The starting design is a 65-residue minibinder with two helices that lie against its target, an addiction module antitoxin from Cyanophyceae, or possibly one domain of it.

Target: MLTDDKPVQVVLSELFLKEIKDLAKSYRSVRKDILPLINKLSNGEIIGVRLQGFDYEVYKVRVKNSDNKKGASGGYRVIYYVKTTDFIVLSNIYSKSDYENIDDSLIEKSIQQYLENLENNL

Starting design: EEEEEEDEDSNILMQKYYENQEKITKAKKALKKAGSGESKKKAKKRLIKLKVYQKLLKQLLNAFQ

Predicted structure:
Amino acid sequence: MLTDDKPVQVVLSELFLKEIKDLAKSYRSVRKDILPLINKLSNGEIIGVRLQGFDYEVYKVRVKNSDNKKGASGGYRVIYYVKTTDFIVLSNIYSKSDYENIDDSLIEKSIQQYLENLENNL
Amino acid sequence: EEEEEEDEDSNILMQKYYENQEKITKAKKALKKAGSGESKKKAKKRLIKLKVYQKLLKQLLNAFQ
């Protein structure tokens, strides 16, 4: 029985990884900057603002961009969803310096791609 | 190859990767010492979680390729 197990599995979707690679071309610190979020989520913390309109619990959270010298104006936005109470998927990431928002359809695409990959796994 | 110190973030990620490898080694030993039933299930699940995190760290380390 997995009771009192506070650690949560945190995985990266394929689209999230693509978005990280693209951001790293402009913001070298992006991989380091998301580690504190991953650690908090792995410890069972749910943080950020819940987005409506999705079949899963989807959240948007602000992450500091260490390479952004404009001060407090920018940063990244990370979209993640709670697949189960012990299983979180990082769906998307973008820089507020590049985009005001991203479309819900991109989030839905990331979720559906990840779910399809799970069905194809052994 | 890793002589270029162009990315301090890679050093931090490597530190986390090796720290997690130590945890994986200990979790493997704990699984071998686990008897049966729920104790073995719990040890297995912890090992899986650590391996998932190891894959995540490796993916981030390889993001520049």

The binder's first helix and acidic N-terminal loop sit by target R31 and K32. Its second helix crosses target Q9, V10, L12 and I38, and its C-terminal tail reaches target K21 and A24. All structures and binding effects here are computed, and experiments would be needed to confirm them.

## Position 63

What does A63→L do in the binder's tail? Predicted affinity is much higher. Alanine only grazes target I20 and K21, whereas leucine settles against both, reaches L17 and R31, and hydrogen-bonds to R31 through its backbone. The larger side chain probably fills a hydrophobic space. The pose shifts too, giving binder E5 and E6 salt bridges to target K32 and R28. This becomes the working design.

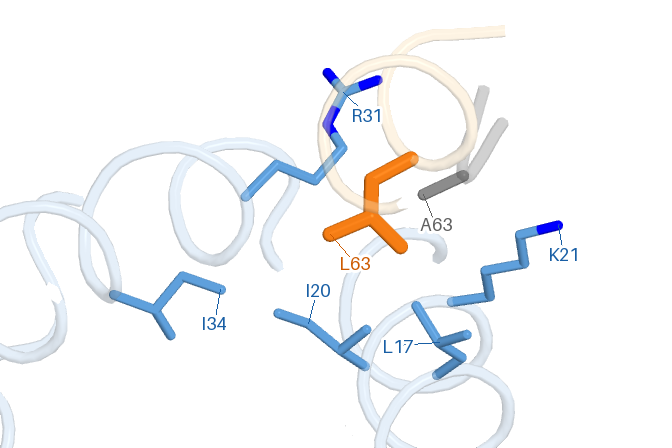
A63→L beside target L17, I20, K21 and R31, with the old side chain gray, the new one orange and target residues blue. The close-ups each come from a single predicted structure, whose polar contacts are dashed; the description keeps to bonds found in a majority of the models.

## Positions 2 and 9

What follows from E2→N with D9→V? The variant is a better predicted binder, and both changes are kept. In the N-terminal loop, asparagine removes a negative charge near target D67. In the first helix, valine touches target K32, as aspartate did. Less repulsion or a better nonpolar fit could be responsible.

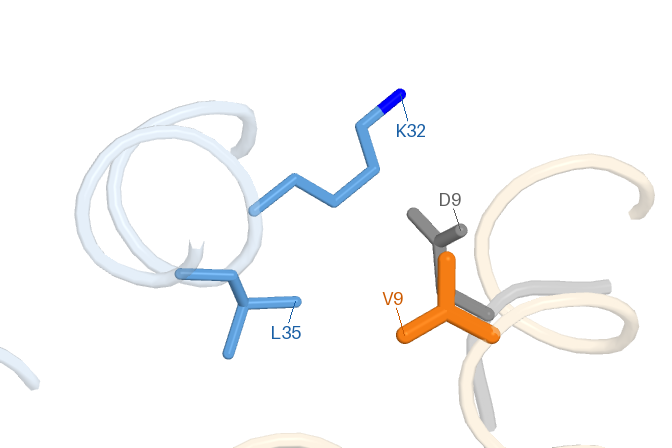
D9→V near target K32 and L35.

## Position 49

How does K49→R fare in the second helix? Predicted affinity is about the same, so lysine stays. Both side chains touch target Q9 and hydrogen-bond to the backbone of target K6. R49 adds bonds to target D4 and Q9, but binder K23 loses D4, which may offset them.

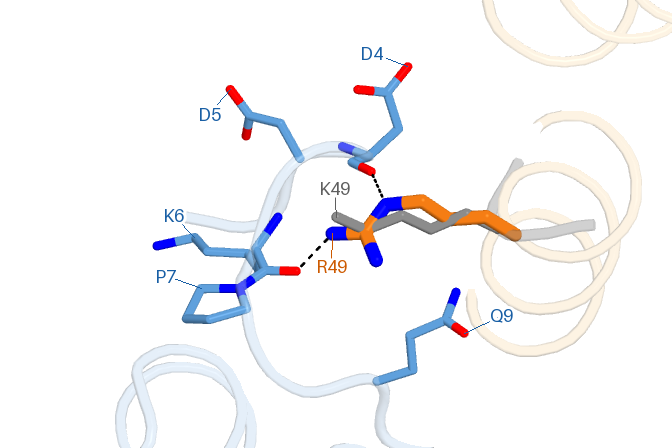
K49→R beside target D4, K6 and Q9.

## Positions 56 and 60

What about L56→N and L60→K, both in the second helix? Predicted affinity is far lower, and the variant cannot be placed reliably on the target. Binder L56 had rested against target L12 and I38, and L60 against target L35. Polar replacements probably suit this oily surface poorly, though either could be the main cause.

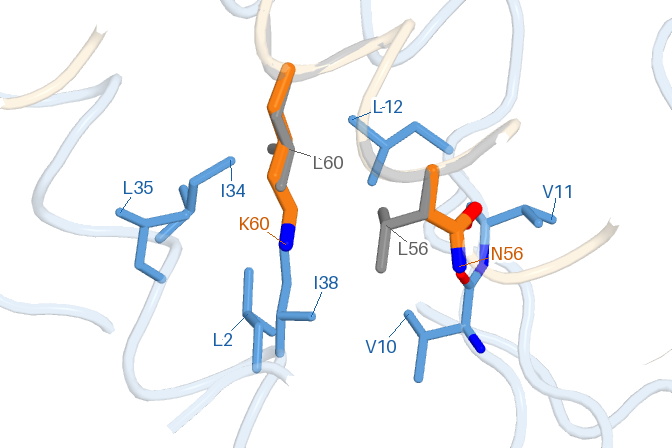
L56→N and L60→K overlaid on the working design's pose, near target L12, L35 and I38.

## Positions 5 and 59

Where do E5→S and Q59→T lead? To a much poorer predicted binder. Serine gives up the N-terminal loop's salt bridge with target K32. In the second helix, threonine still meets target L17 but loses glutamine's contact with target L12, including a hydrogen bond to its backbone. Both lost charge and shorter reach may contribute.

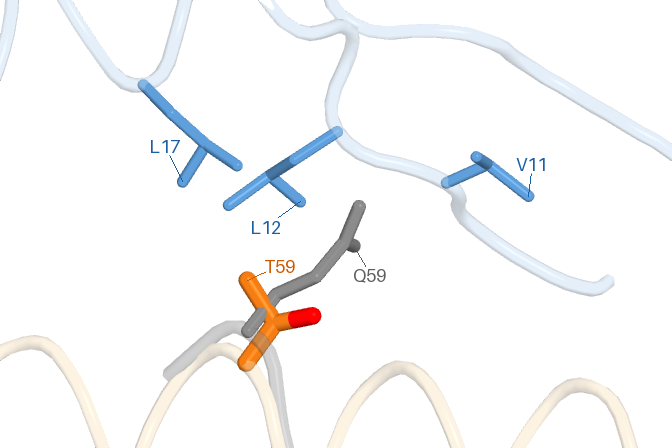
Q59→T beside target V11, L12 and L17.

## Positions 55 and 56

How do K55→I and L56→F affect the second helix's fit? Predicted affinity drops sharply. Lysine had brushed target Y114, and isoleucine finds no lasting partner. Phenylalanine keeps target L12 and I38 and adds L2, V10 and V11, yet binder L60 loses target L35 and binder E6 its salt bridge with target R28. The ring may gain its contacts by unsettling the fit elsewhere.

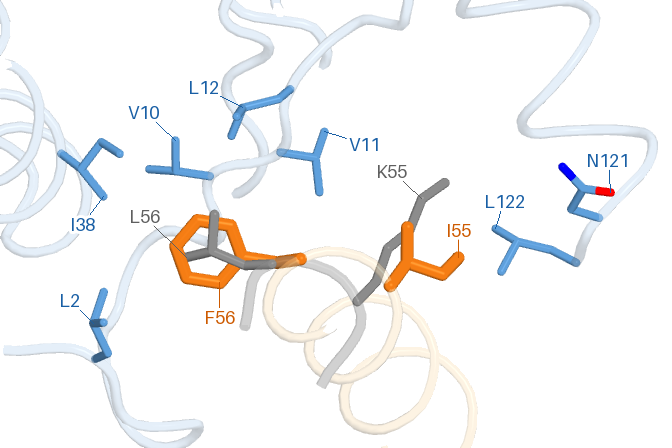
K55→I and L56→F near target L2, V10, V11, L12 and I38.

## Position 42

What is the effect of K42→R? Predicted affinity is essentially unchanged, and the change is not kept. At this point on the second helix, neither residue makes steady contact with the target.

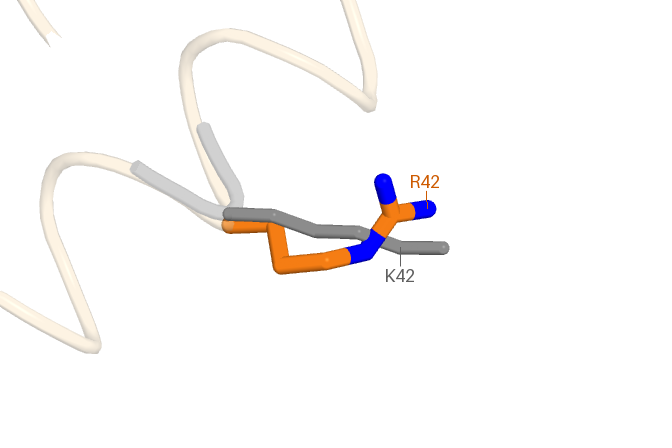
K42→R, with no target residue near enough to draw.

## Positions 63 and 64

What happens with L63→M and F64→M in the tail? The variant is a far poorer predicted binder. M63 retains target L17, I20 and R31 but lets go of K21, while M64 retains R31 and loses K32. Flexible methionines may fill these spaces less snugly than a branched chain and a ring.

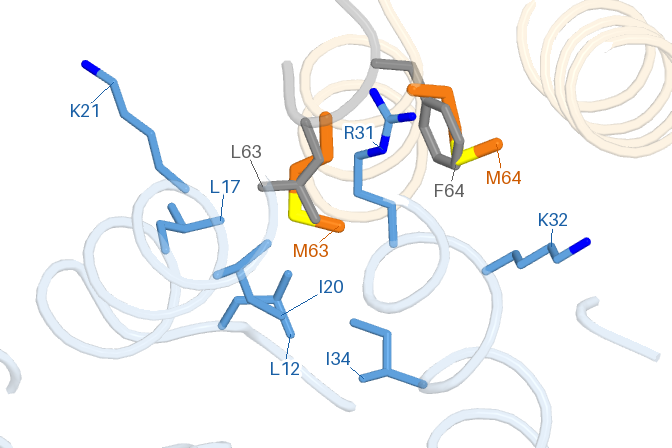
L63→M and F64→M near target L17, I20, K21, R31 and K32.

## Positions 52 and 56

How does the second helix respond to V52→A with L56→V? Predicted affinity is higher, making this the working design. Alanine keeps target Q9 but loses F87, and valine keeps target L12 but loses I38. The pose shifts, bringing binder V9 and L13 against target R31 and binder I12 against target K32, while binder E5 loses its salt bridge. Smaller side chains may let the helices seat differently.

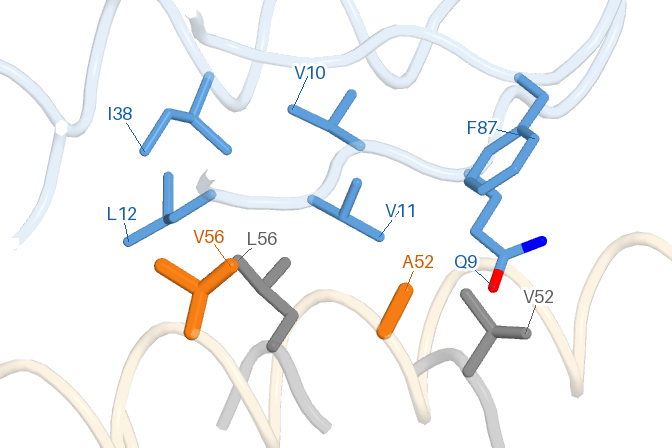
V52→A and L56→V near target Q9, L12, I38 and F87.

## Position 52

What if A52→V restores the earlier residue? Predicted affinity is much lower, and no dependable pose emerges. Alanine sits against target Q9, where the shifted pose seems to leave little room. Valine was accommodated alongside binder L56, so its effect appears to depend on that neighbor.

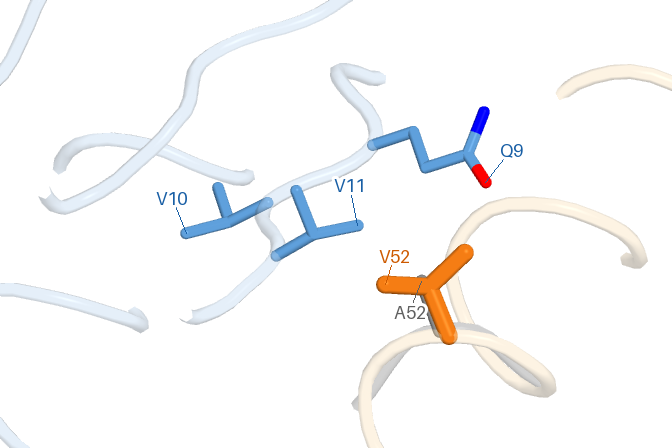
A52→V overlaid on the working design's pose, beside target Q9, V10 and V11.

## Positions 49 and 64

What comes of K49→L with F64→Y? The result is a poorer predicted binder. In the current pose, lysine touches target P7, V8 and S42 and hydrogen-bonds to N43. Leucine keeps P7 and V8 and adds Q9, but loses S42 and cannot make that bond. In the tail, tyrosine holds target K21 but loses A24. Either change could explain the decline.

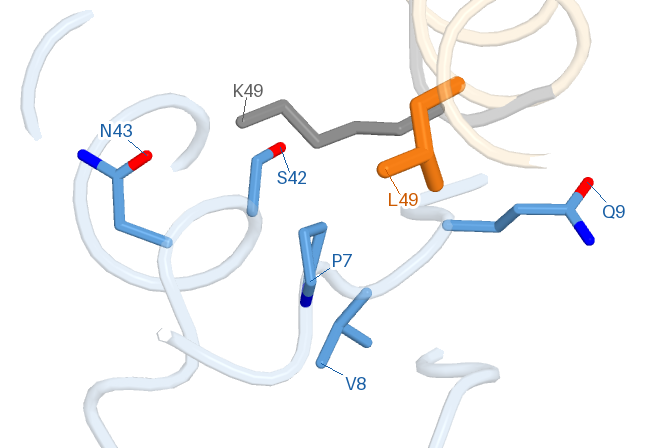
K49→L beside target P7, V8, Q9, S42 and N43.

## Positions 49 and 52

And K49→F together with A52→L? Predicted affinity falls a long way. Phenylalanine touches only target S42, giving up P7, V8 and the bond to N43, while leucine still meets target Q9. Binder K45 also loses its salt bridge with target D86. The added bulk may displace this stretch of helix.

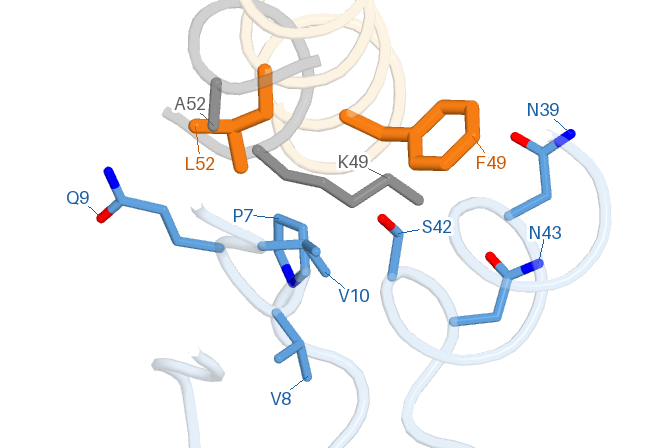
K49→F and A52→L near target P7, V8, Q9, S42 and N43.

## Positions 48 and 60

How do I48→L and L60→R fare in the second helix? The variant is a much poorer predicted binder, with no trustworthy placement. Binder I48 had touched target Q9, and L60 had lain against target R31 and I34, with a backbone hydrogen bond to R31. Another positive charge beside R31 is plausibly unfavorable, though that change is not tested alone.

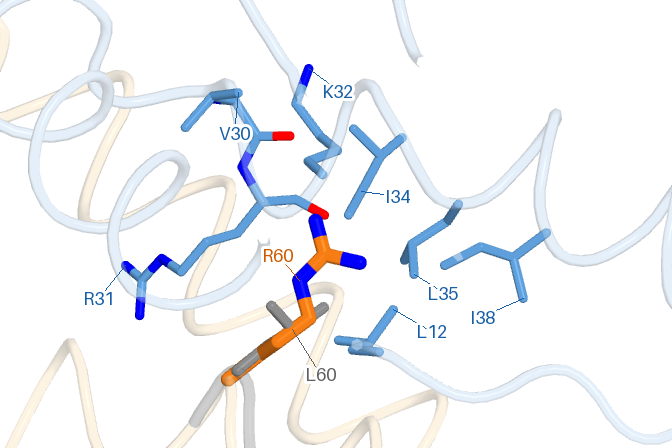
L60→R overlaid on the working design's pose, near target R31, I34 and L35.

## Position 45

What does K45→T do in the second helix? Predicted affinity is lower. Threonine preserves the contact with target P7 but, being short and uncharged, loses the salt bridge to target D86. That lost pairing is the likely cause.

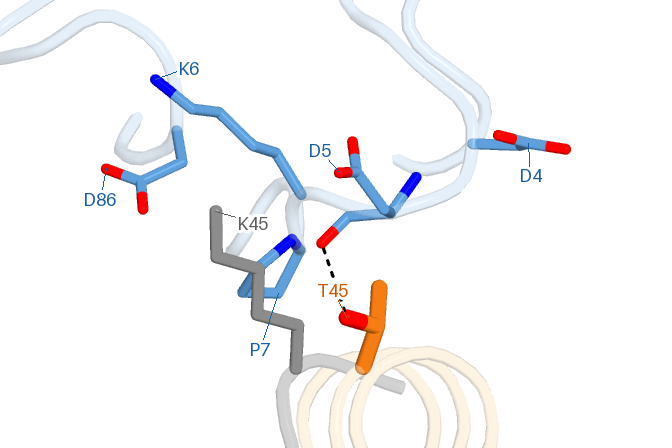
K45→T near target P7 and D86.

## Position 9

How does V9→L sit in the first helix? Predicted affinity holds about level, and valine stays. Leucine touches target K32 as well as R31, but binder I12 and L13 lose their contacts with those residues, and binder L60 its hydrogen bond. The gains and losses may cancel.

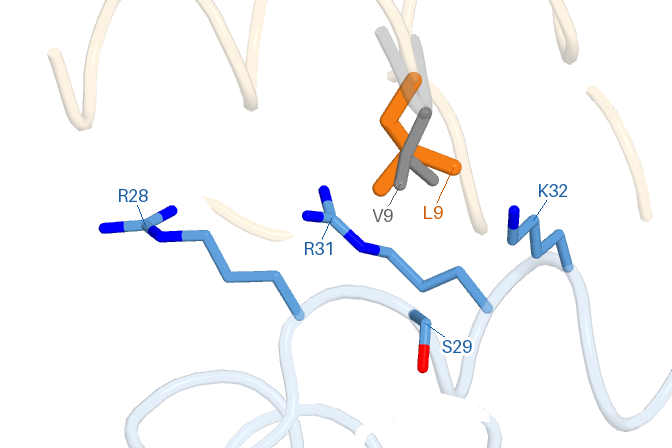
V9→L beside target R31 and K32.

## Positions 48 and 60 again

What about I48→V with L60→I? Predicted affinity is far lower. Valine scarcely reaches target Q9. Isoleucine keeps target R31 and I34 and adds L12, but the backbone bond to R31 disappears. Both replacements are hydrophobic, which suggests that shape matters at one or both positions.

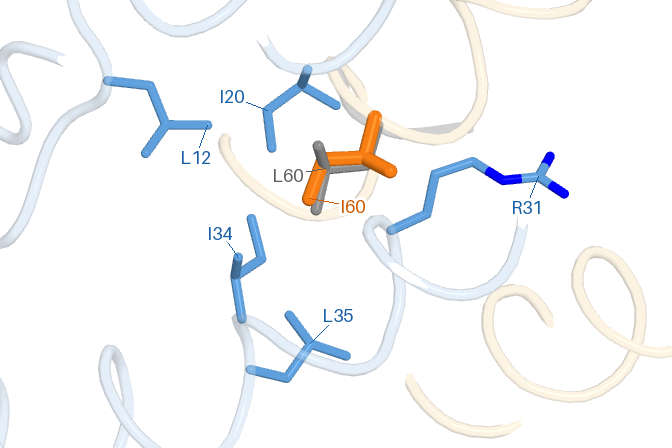
L60→I beside target L12, R31 and I34.

## Position 9 again

What does V9→W bring? A far poorer predicted binder. Tryptophan leaves target R31 for R28, S29 and K32, and binder K49 loses target V8. Since leucine is tolerated here, the large ring probably exceeds the room available by R31.

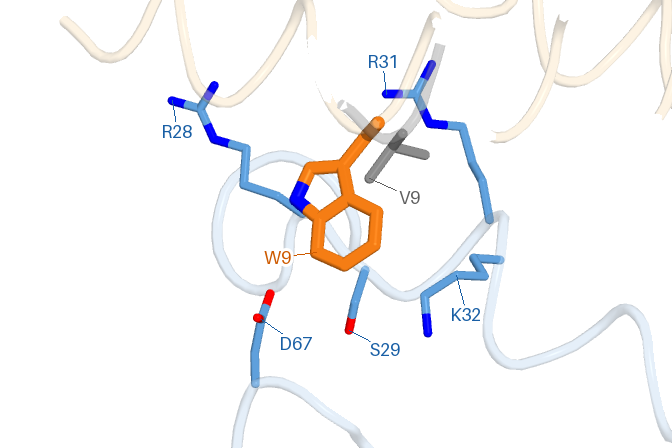
V9→W near target R28, S29, R31 and K32.

## Positions 16 and 52

How do K16→R and A52→F turn out? Predicted affinity is much lower. In the first helix, arginine largely loses lysine's contact with target L35. Phenylalanine reaches target V11 as well as Q9. Crowding at binder position 52 would fit the valine and leucine results, though arginine may share the cost.

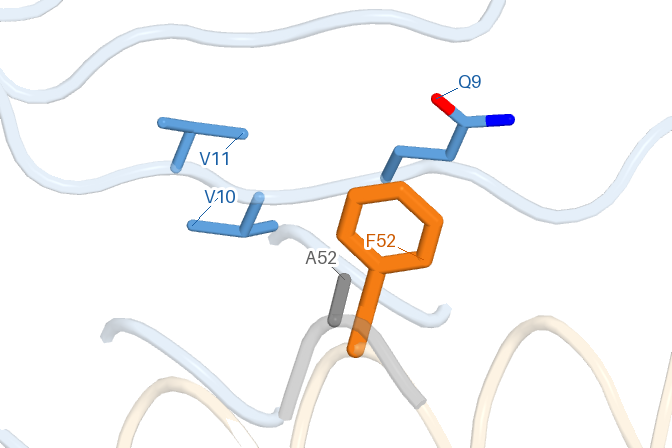
A52→F beside target Q9, V10 and V11.

## Positions 53 and 64

What results from Y53→F with F64→R? Predicted affinity is about the same, and neither change is kept. In the second helix, phenylalanine meets target L35 and I38 as tyrosine did, so the hydroxyl seems dispensable. In the tail, arginine gives up target K21 and A24 and only skims R31. The contacts do not clearly explain why the variant tolerates this.

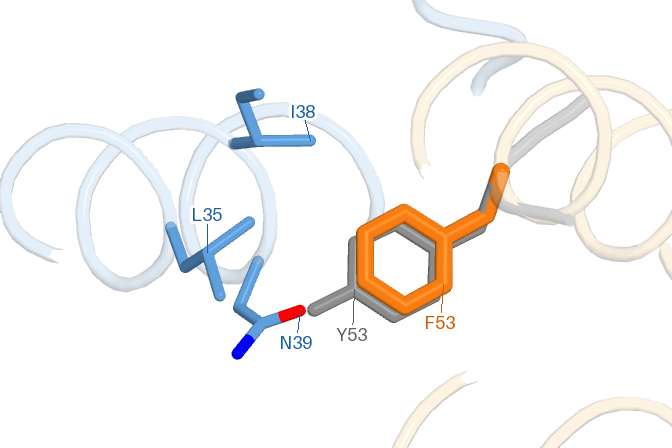
Y53→F beside target L35, I38 and N39.

## What the predictions favor

The best design carries E2→N, D9→V, V52→A, L56→V and A63→L. It is a far better predicted binder than the start, with a confidently modelled interface.

Final design: ENEEEEDEVSNILMQKYYENQEKITKAKKALKKAGSGESKKKAKKRLIKLKAYQKVLKQLLNLFQ

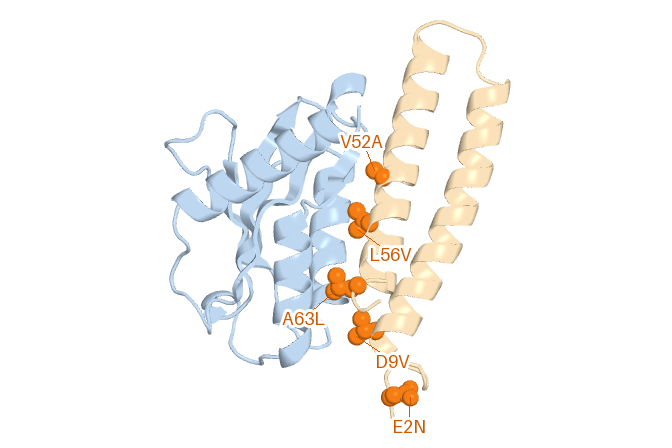
The final complex, with the target pale blue, the binder pale orange and the changed side chains as orange spheres.

The predictions favor a hydrophobic face of carefully matched size. Binder L63, by target I20, K21 and R31, gives the clearest gain from a single change. Binder L60 meets target R31 and I34, an aromatic ring at position 53 covers target L35 and I38, and the small A52 and V56 fit together against target Q9 and L12. Position 9 suits valine or leucine beside target R31.

Around that face, the predictions favor binder K45 pairing with target D86, a long basic residue at position 49 by the target's N-terminal loop, and retaining I48 and Q59. They argue against tryptophan at position 9, anything larger than alanine at 52 alongside V56, and removing the charge at 45. Polar residues at 56 and 60, a ring at 56 and methionines in the tail also look unfavorable, though that evidence comes only from paired changes.